# Minibinder variants against the GTP-binding protein Era

The target was the GTP-binding protein Era from Pseudomonadota.

Target sequence: MRLKSEIWVKAYVRRLASAGQQAYVVRHGDDDAGAIYIRINLLDGTSCLFGPAPASLSGAETDRRWVGHFKGEARADMEVDASLEREARTDPDLWIVEVESRNGAHGLEGWLTDA

Starting binder sequence: DFREVFLHLMRLANEKGYDALKAYLKYLRILRMGGSEEARREFKELLRRVAYQIADSEEEAEEYIEELFELLDQ

Backbone model:
């Protein structure tokens, strides 16, 4: 059974907080099925961006997967900003979560896929 | 610095269910201005604007603003 987007986001943010990482919701999307974008702010002027994997890469109906934008590489914050603005403009139902992580830890390892 | 103050603002905003995207994007632009006097002025205006948008009353908004500005001036 697939978690609703709201529940997944709340659990994710709470799990990061219990590990001492700061995260917050930037955009509250559709509670049930809103696409979830996660920005990993490395606090050095760069960020990584993870977005939902295409359905063909996810496979299972209960399986949420993420893929790293920009081949999973960190990019200048301005470039990531523009990408997020573009995504939010075309999909008003998406979620955006910011995670602050100097070492790049993000807690998505079990959900990642290569695109 | 601006980051600690903005985190505090975001905690308040998330508790109120505020959609923070516009504020967040403005904040990121302010960070790219560096620590200039202009950047600080724009940041204070952002804090004030959001505080009024999330508060249930003018009194609550001014309480948030006072709290945020005290953090900023530390």
């Amino acid at each position: 059974m697939r978690l609703k987007s709201e529940i997944w986001v709340k659990a994710y943010v709470r799990r990061l907080a219990s590990a001492g990482q700061q995260a917050y919701v930037v955009r509250h999307g559709d509670d049930d099925a809103g696409a979830i974008y996660i920005r990993i702010n490395l606090l050095d002027g760069t960020s990584c961006l993870f977005g939902p994997a295409p359905a063909s890469l996810s496979g299972a109906e209960t399986d949420r997967r993420w893929v790293g934008h920009f081949k999973g590489e960190a990019r200048a914050d301005m470039e990531v900003d523009a990408s997020l603005e573009r995504e939010a403009r075309t999909d008003p139902d998406l979620w955006i979560v910011e995670v602050e992580s100097r070492n790049g830890a993000h807690g998505l390892e079990g959900w990642l896929t290569d695109a | 610095d601006f980051r600690e103050v903005f985190l505090h603002l975001m905690r308040l905003a998330n508790e109120k269910g505020y959609d923070a995207l516009k504020a967040y994007l403005k904040y990121l632009r302010i960070l790219r201005m560096g620590g200039s006097e202009e950047a600080r002025r724009e940041f204070k205006e952002l804090l004030r604007r959001v505080a009024y948008q999330i508060a249930d009353s003018e009194e609550e908004a001014e309480e948030y603003i006072e709290e945020l500005f005290e953090l900023l001036d530390q």

All structures and outcomes here were computed, and none was checked by experiment.

## 1. Leu7 to Asn and Leu28 to Asp

Replacing binder Leu7 with Asn and Leu28 with Asp was predicted to be damaging. In the starting design, Leu7 on helix 1 lay against target Gln22 and Tyr24, while Leu28 on helix 2 only grazed target Arg39 and Asp81. The candidate could not be placed reliably on the target. Asn may have offered too little nonpolar surface, or Asp may have been repelled by Asp81, but the effects could not be separated.

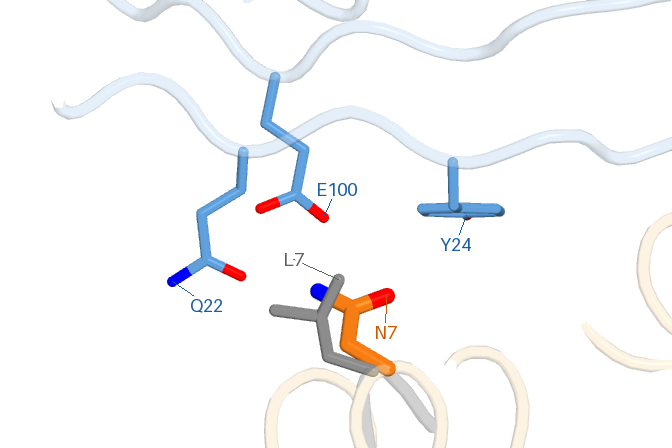
Leu7 to Asn, overlaid on the earlier pose, with the old side chain in gray, the new one in orange and target Gln22, Tyr24 and Glu100 in blue. In every panel, a dashed line is a polar contact in that particular model; the text follows the consensus of the predictions, so the two can differ.

## 2. Phe6 to His and Arg32 to Pro

Together, Phe6 to His and Arg32 to Pro were predicted to be damaging. Binder Phe6 had rested on target Tyr24, and binder Arg32 had lain along target Met78 while forming a salt bridge with Asp81. No dependable complex emerged. His is more polar than Phe, and Pro both removes the charge and tends to break a helix, so either replacement could have been responsible.

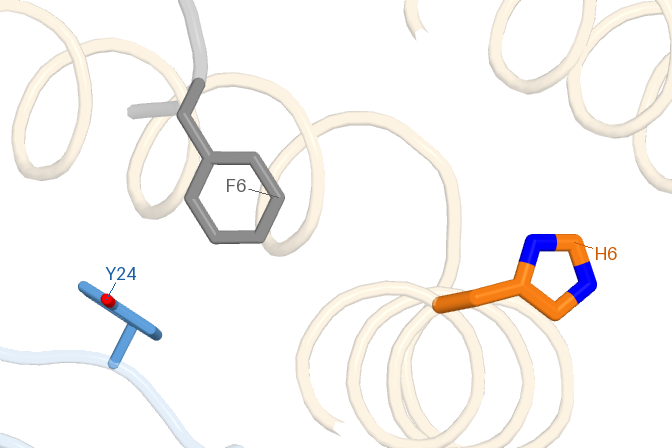
Phe6 to His beside target Tyr24, overlaid on the earlier pose.

## 3. Leu28 to Tyr

The prediction for Leu28 to Tyr was a damaging one. The binder's Leu had scarcely reached target Arg39 and Asp81, and a longer side chain with a hydroxyl could in principle engage them. The candidate's position on the target was uncertain, however, perhaps because a rigid ring was too bulky for this spot.

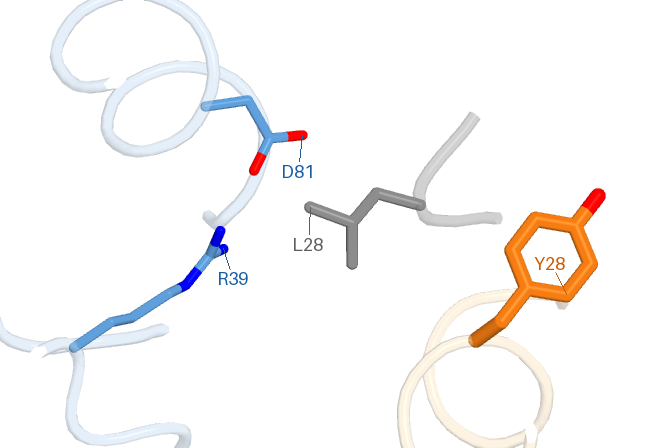
Leu28 to Tyr near target Arg39 and Asp81, overlaid on the earlier pose.

## 4. Arg3 to Lys and Asn14 to Trp

A candidate combining Arg3 to Lys with Asn14 to Trp came out as damaging in the prediction. Binder Arg3 had formed a salt bridge with target Glu100, close to the like charge of target Arg102. Binder Asn14 had touched target Val25 and hydrogen-bonded to its backbone. The new contacts could not be modelled with confidence. Lys keeps the charge with less reach, and Trp is probably a poor substitute for a small amide, but neither was tested alone.

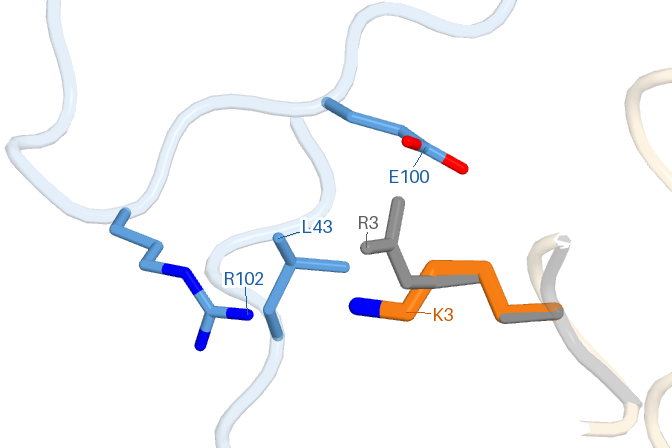
Arg3 to Lys with target Leu43, Glu100 and Arg102, overlaid on the earlier pose.

## 5. Leu25 to Arg

Leu25 to Arg, on binder helix 2, was predicted to be damaging. Leu25 had sat against target Glu85, so a positive charge might have seemed a natural partner. Yet the candidate had no trustworthy placement, and the old contact did not explain why. The starting design remained the incumbent.

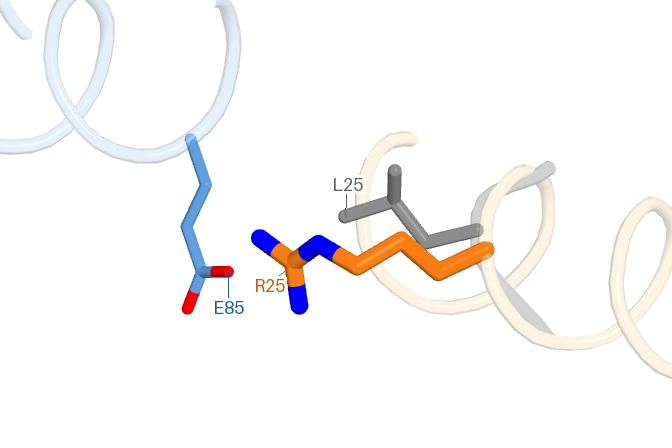
Leu25 to Arg next to target Glu85.

## 6. Leu7 to Arg

Changing binder Leu7 to Arg was predicted to be strongly advantageous. Like Leu, Arg lay against target Gln22 and Tyr24, but it also hydrogen-bonded to Gln22 and formed a salt bridge with target Glu100. Its long aliphatic stem apparently did the work of Leu while its charged tip reached polar partners.

Elsewhere, binder Arg3 gave up its own salt bridge with Glu100, binder Arg11 lost its hydrogen bond to Gln22, and binder Leu21 eased away from target Val26. Despite these losses, the candidate became the incumbent.

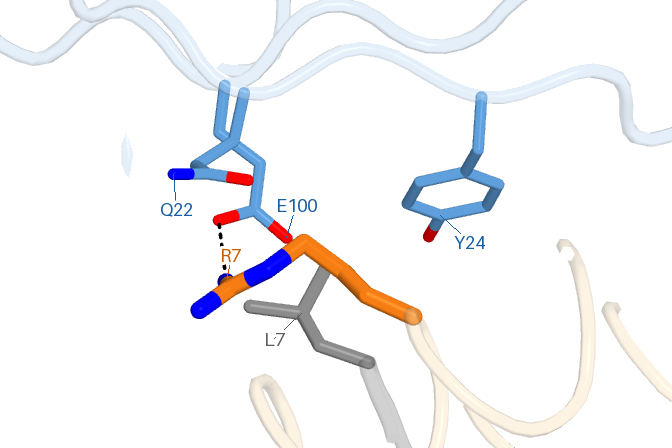
Leu7 to Arg among target Gln22, Tyr24 and Glu100.

## 7. Leu28 to Tyr

With Arg7 in place, Leu28 to Tyr was predicted to be severely damaging. Binder Leu28 had still made only glancing contact with target Arg39 and Asp81, and Tyr again left the complex without a reliable structure. The gain on helix 1 evidently did not compensate for a ring at this position on helix 2.

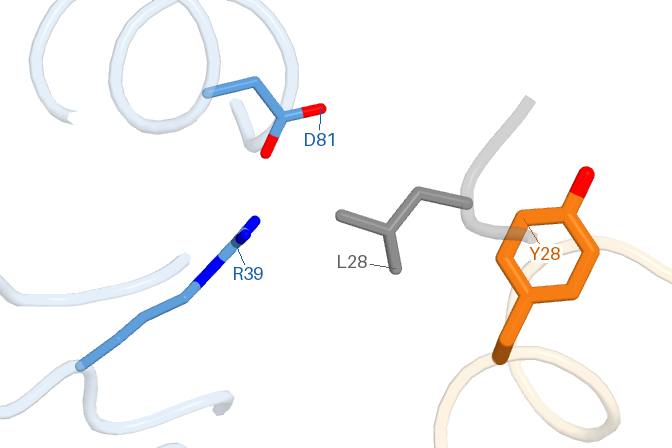
Leu28 to Tyr, overlaid on the earlier pose beside target Arg39 and Asp81.

## 8. Arg3 to Phe

The computed effect of Arg3 to Phe was highly damaging. In the incumbent, binder Arg3 leaned on target Leu43 and no longer paired with Glu100, so a hydrophobic ring might have looked suitable. No credible binding arrangement was found, however. The contact with Leu43 did not by itself account for so large a loss.

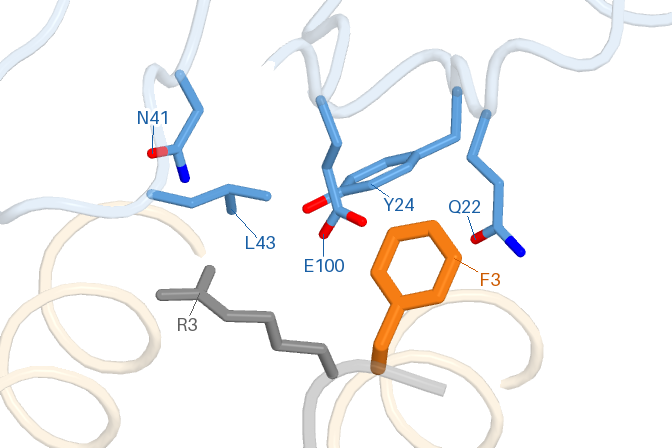
Arg3 to Phe with target Gln22, Tyr24, Asn41, Leu43 and Glu100.

## 9. Leu21 to Tyr

Leu21 to Tyr was modelled as damaging. Binder Leu21 had only brushed target Val26, Arg27, Ala88 and Ile96. Tyr settled against Arg27, Ala88 and Ile96, its backbone hydrogen-bonded to that of Val26, and binder Leu28 came into closer contact with target Asp81.

In exchange, binder Phe6 lost its contact with target Tyr24, binder Arg7 its hydrogen bond to target Gln22, and binder Asp19 its packing against Arg27. The larger ring may have improved its own surroundings by shifting the rest of the binder.

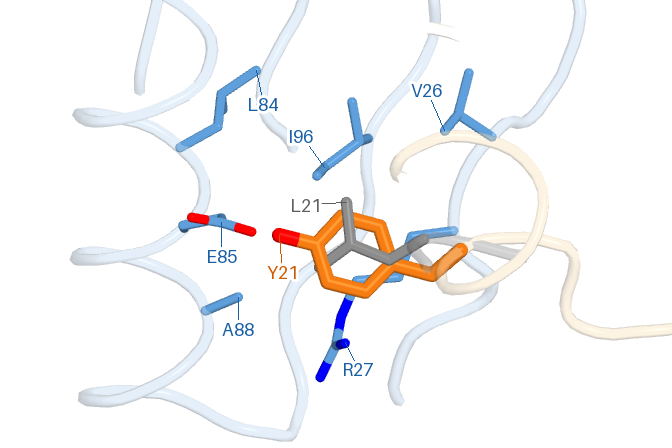
Leu21 to Tyr among target Val26, Arg27, Leu84, Glu85, Ala88 and Ile96.

## 10. Ala20 to Phe

In the loop between binder helices 1 and 2, Ala20 to Phe was predicted to be very damaging. Ala20 had made a backbone-to-backbone hydrogen bond with target Val26, whereas the candidate could not be positioned with any certainty. Such a bond needs the main chains to approach closely, which a large side chain may have prevented.

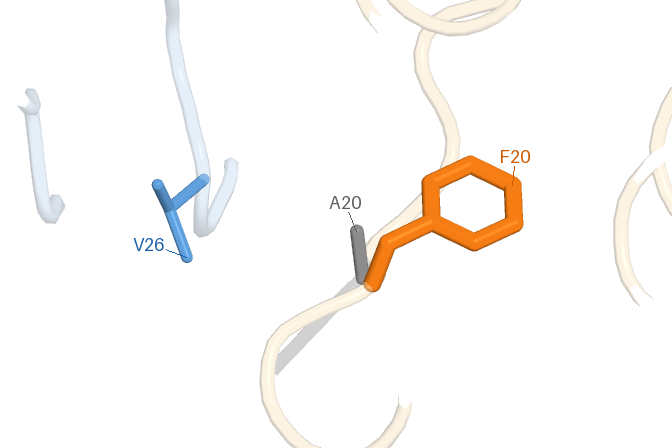
Ala20 to Phe beside target Val26.

## 11. Arg7 to Gly

A severely damaging effect was predicted for Arg7 to Gly. The replacement removed the binder side chain that had covered target Tyr24, hydrogen-bonded to Gln22 and paired with Glu100, and no reliable complex remained. Gly also favors helices poorly, which may have added to the cost.

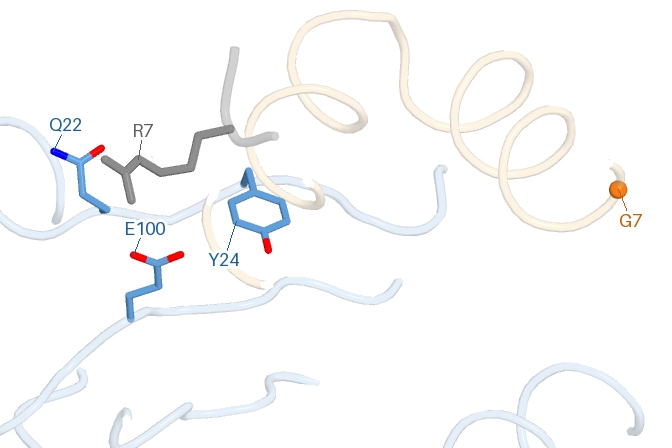
Arg7 to Gly with target Gln22, Tyr24 and Glu100, overlaid on the earlier pose.

## 12. Arg7 to Leu and Leu28 to Asn

Arg7 to Leu combined with Leu28 to Asn was predicted to be advantageous. Binder Leu7 still lay against target Gln22 and Tyr24, while the salt bridge with Glu100 passed back to binder Arg3 and the hydrogen bond with Gln22 to binder Arg11. Where Leu28 had hardly met the target, Asn sat against Asp81 and hydrogen-bonded to it.

This candidate differed from the starting design only by Asn28, so its advantage over that design belonged to this residue. A small, neutral hydrogen-bond donor plausibly suited Asp81 better than nonpolar Leu, bulky Tyr or negatively charged Asp. The candidate became the incumbent.

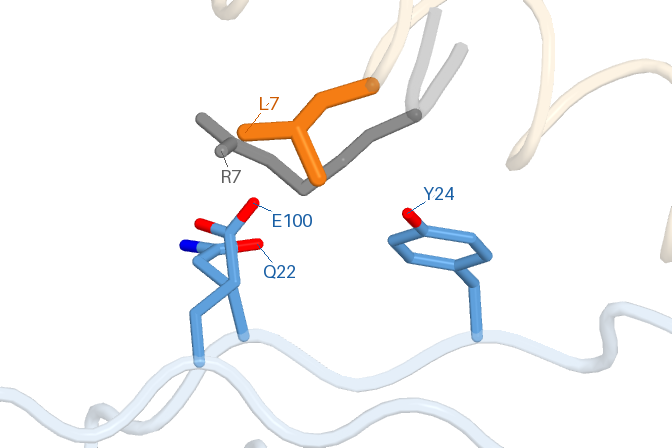
Arg7 to Leu near target Gln22, Tyr24 and Glu100.

## 13. Leu7 to Arg

On the Asn28 background, Leu7 to Arg was predicted to be advantageous. Arg kept the packing against target Gln22 and Tyr24, and again took over the Glu100 salt bridge from binder Arg3 and the Gln22 hydrogen bond from binder Arg11. Arg7 and Asn28 faced separate parts of the target, which probably allowed their benefits to combine. Both were carried forward in the new incumbent.

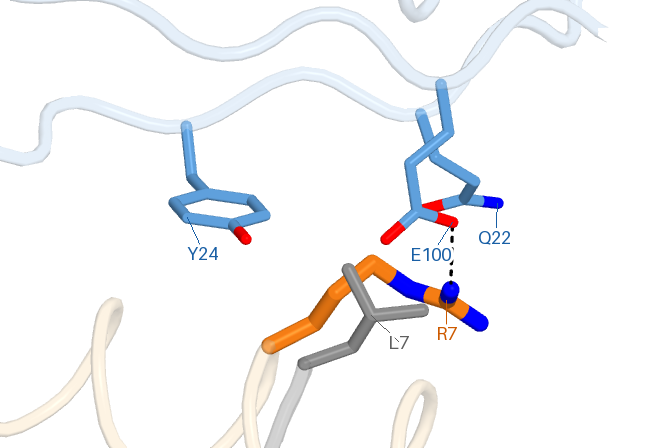
Leu7 to Arg beside target Gln22, Tyr24 and Glu100.

## 14. Asn14 to Arg and Asp19 to Ile

Pairing Asn14 to Arg with Asp19 to Ile was highly damaging in the prediction. Binder Asn14 had hydrogen-bonded to the backbone of target Val25, and Asp19 in the binder loop had lain against target Arg27 in a salt bridge. The candidate's placement was unresolved. Ile cannot pair with Arg27, and the added positive charge may have been unwelcome nearby, but the share of each replacement was unknown.

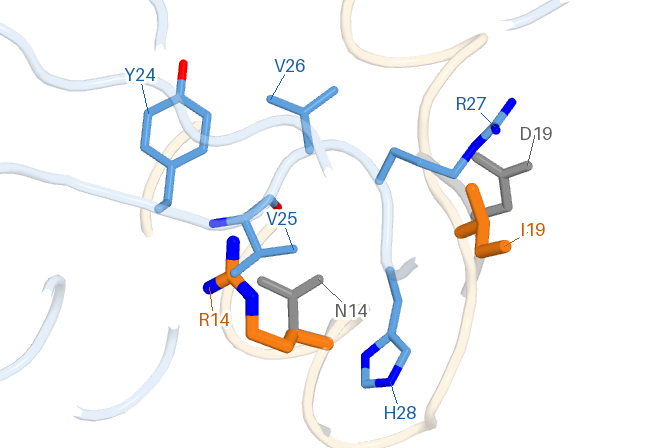
Asn14 to Arg and Asp19 to Ile along target Tyr24, Val25, Val26, Arg27 and His28, overlaid on the earlier pose.

## 15. Tyr24 to Leu

Replacing the binder's Tyr24 with Leu was predicted to be strongly damaging. Its ring had rested against target Tyr24, Val26 and Glu98, with hydrogen bonds to target Arg39 and Glu98. Leu retained only the contact with Val26, and new packing of binder Ala20 against that residue did not make up the difference. The site appeared to need both the ring's reach and its hydroxyl.

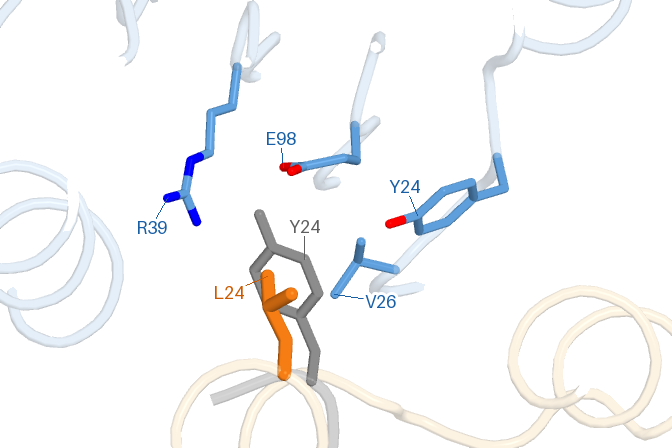
Binder Tyr24 to Leu among target Tyr24, Val26, Arg39 and Glu98.

## 16. Tyr24 to His

For binder Tyr24 to His, the predicted effect was severely damaging, and no dependable model of the complex was obtained. His is aromatic and can form hydrogen bonds, but it is shorter than Tyr. It probably could not reach target Arg39 and Glu98 while also covering target Tyr24 and Val26. The incumbent was kept.

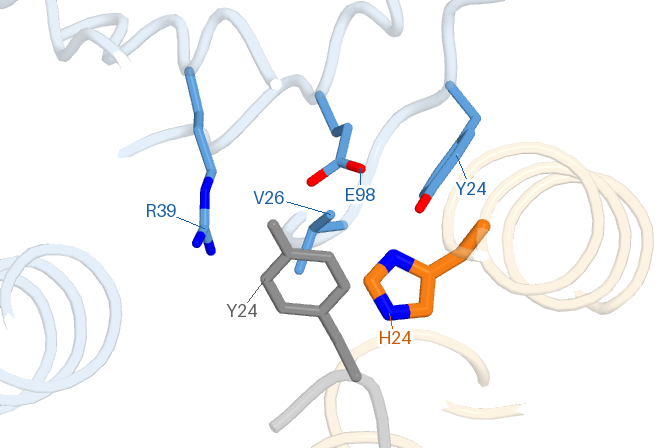
Binder Tyr24 to His with target Tyr24, Val26, Arg39 and Glu98, overlaid on the earlier pose.

## The final design and what the predictions favored

The best design was candidate 13, carrying Leu7 to Arg and Leu28 to Asn. Its interface was modelled with confidence and was predicted to be far better than that of the starting design.

Final binder sequence: DFREVFRHLMRLANEKGYDALKAYLKYNRILRMGGSEEARREFKELLRRVAYQIADSEEEAEEYIEELFELLDQ

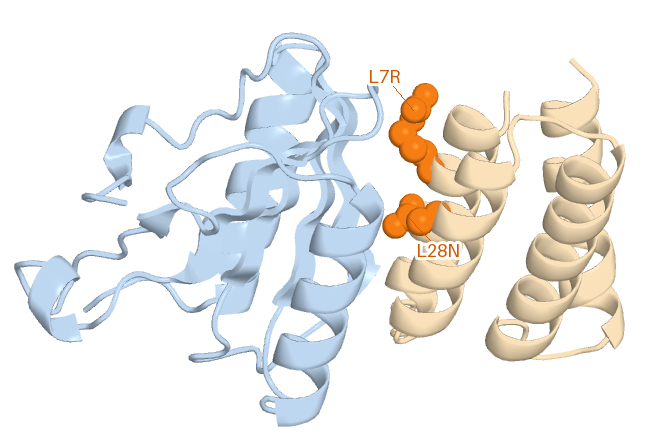
The whole final complex, with the target in pale blue, the binder in pale orange and the side chains that differ from the start as orange spheres.

The predictions favored polar side chains matched to the target's acidic residues in both reach and chemistry. At binder position 7 this meant Arg, which lay across target Gln22 and Tyr24 and extended to Glu100. At position 28 it meant a compact Asn hydrogen-bonded to target Asp81. Binder position 24 called for Tyr, whose ring met target Tyr24 and Val26 and whose hydroxyl could engage Arg39 and Glu98.

Around these, the favored interface kept hydrophobic binder Phe6 and Met10 against target Tyr24, and binder Arg3 against target Leu43. Binder Asn14 and a small Ala20 bonded to the backbone of the target strand at Val25 and Val26, while acidic binder Asp19 paired with target Arg27. On helix 2, Leu21 met target Ile96, Leu25 met target Asp81 and Glu85, and Arg32 spanned target Met78 and Asp81. Support for binder positions 6, 14, 19 and 32 came only from contacts and paired replacements, and Met10 was never varied.

The predictions disfavored aromatic rings at binder positions 3, 20, 21 and 28, Gly at 7, and the shorter Leu or His at 24. They also cautioned against judging a replacement by its neighbors alone: Arg25 fared worse despite an opposite charge nearby, and Tyr21 gained local contacts while others were lost across the interface.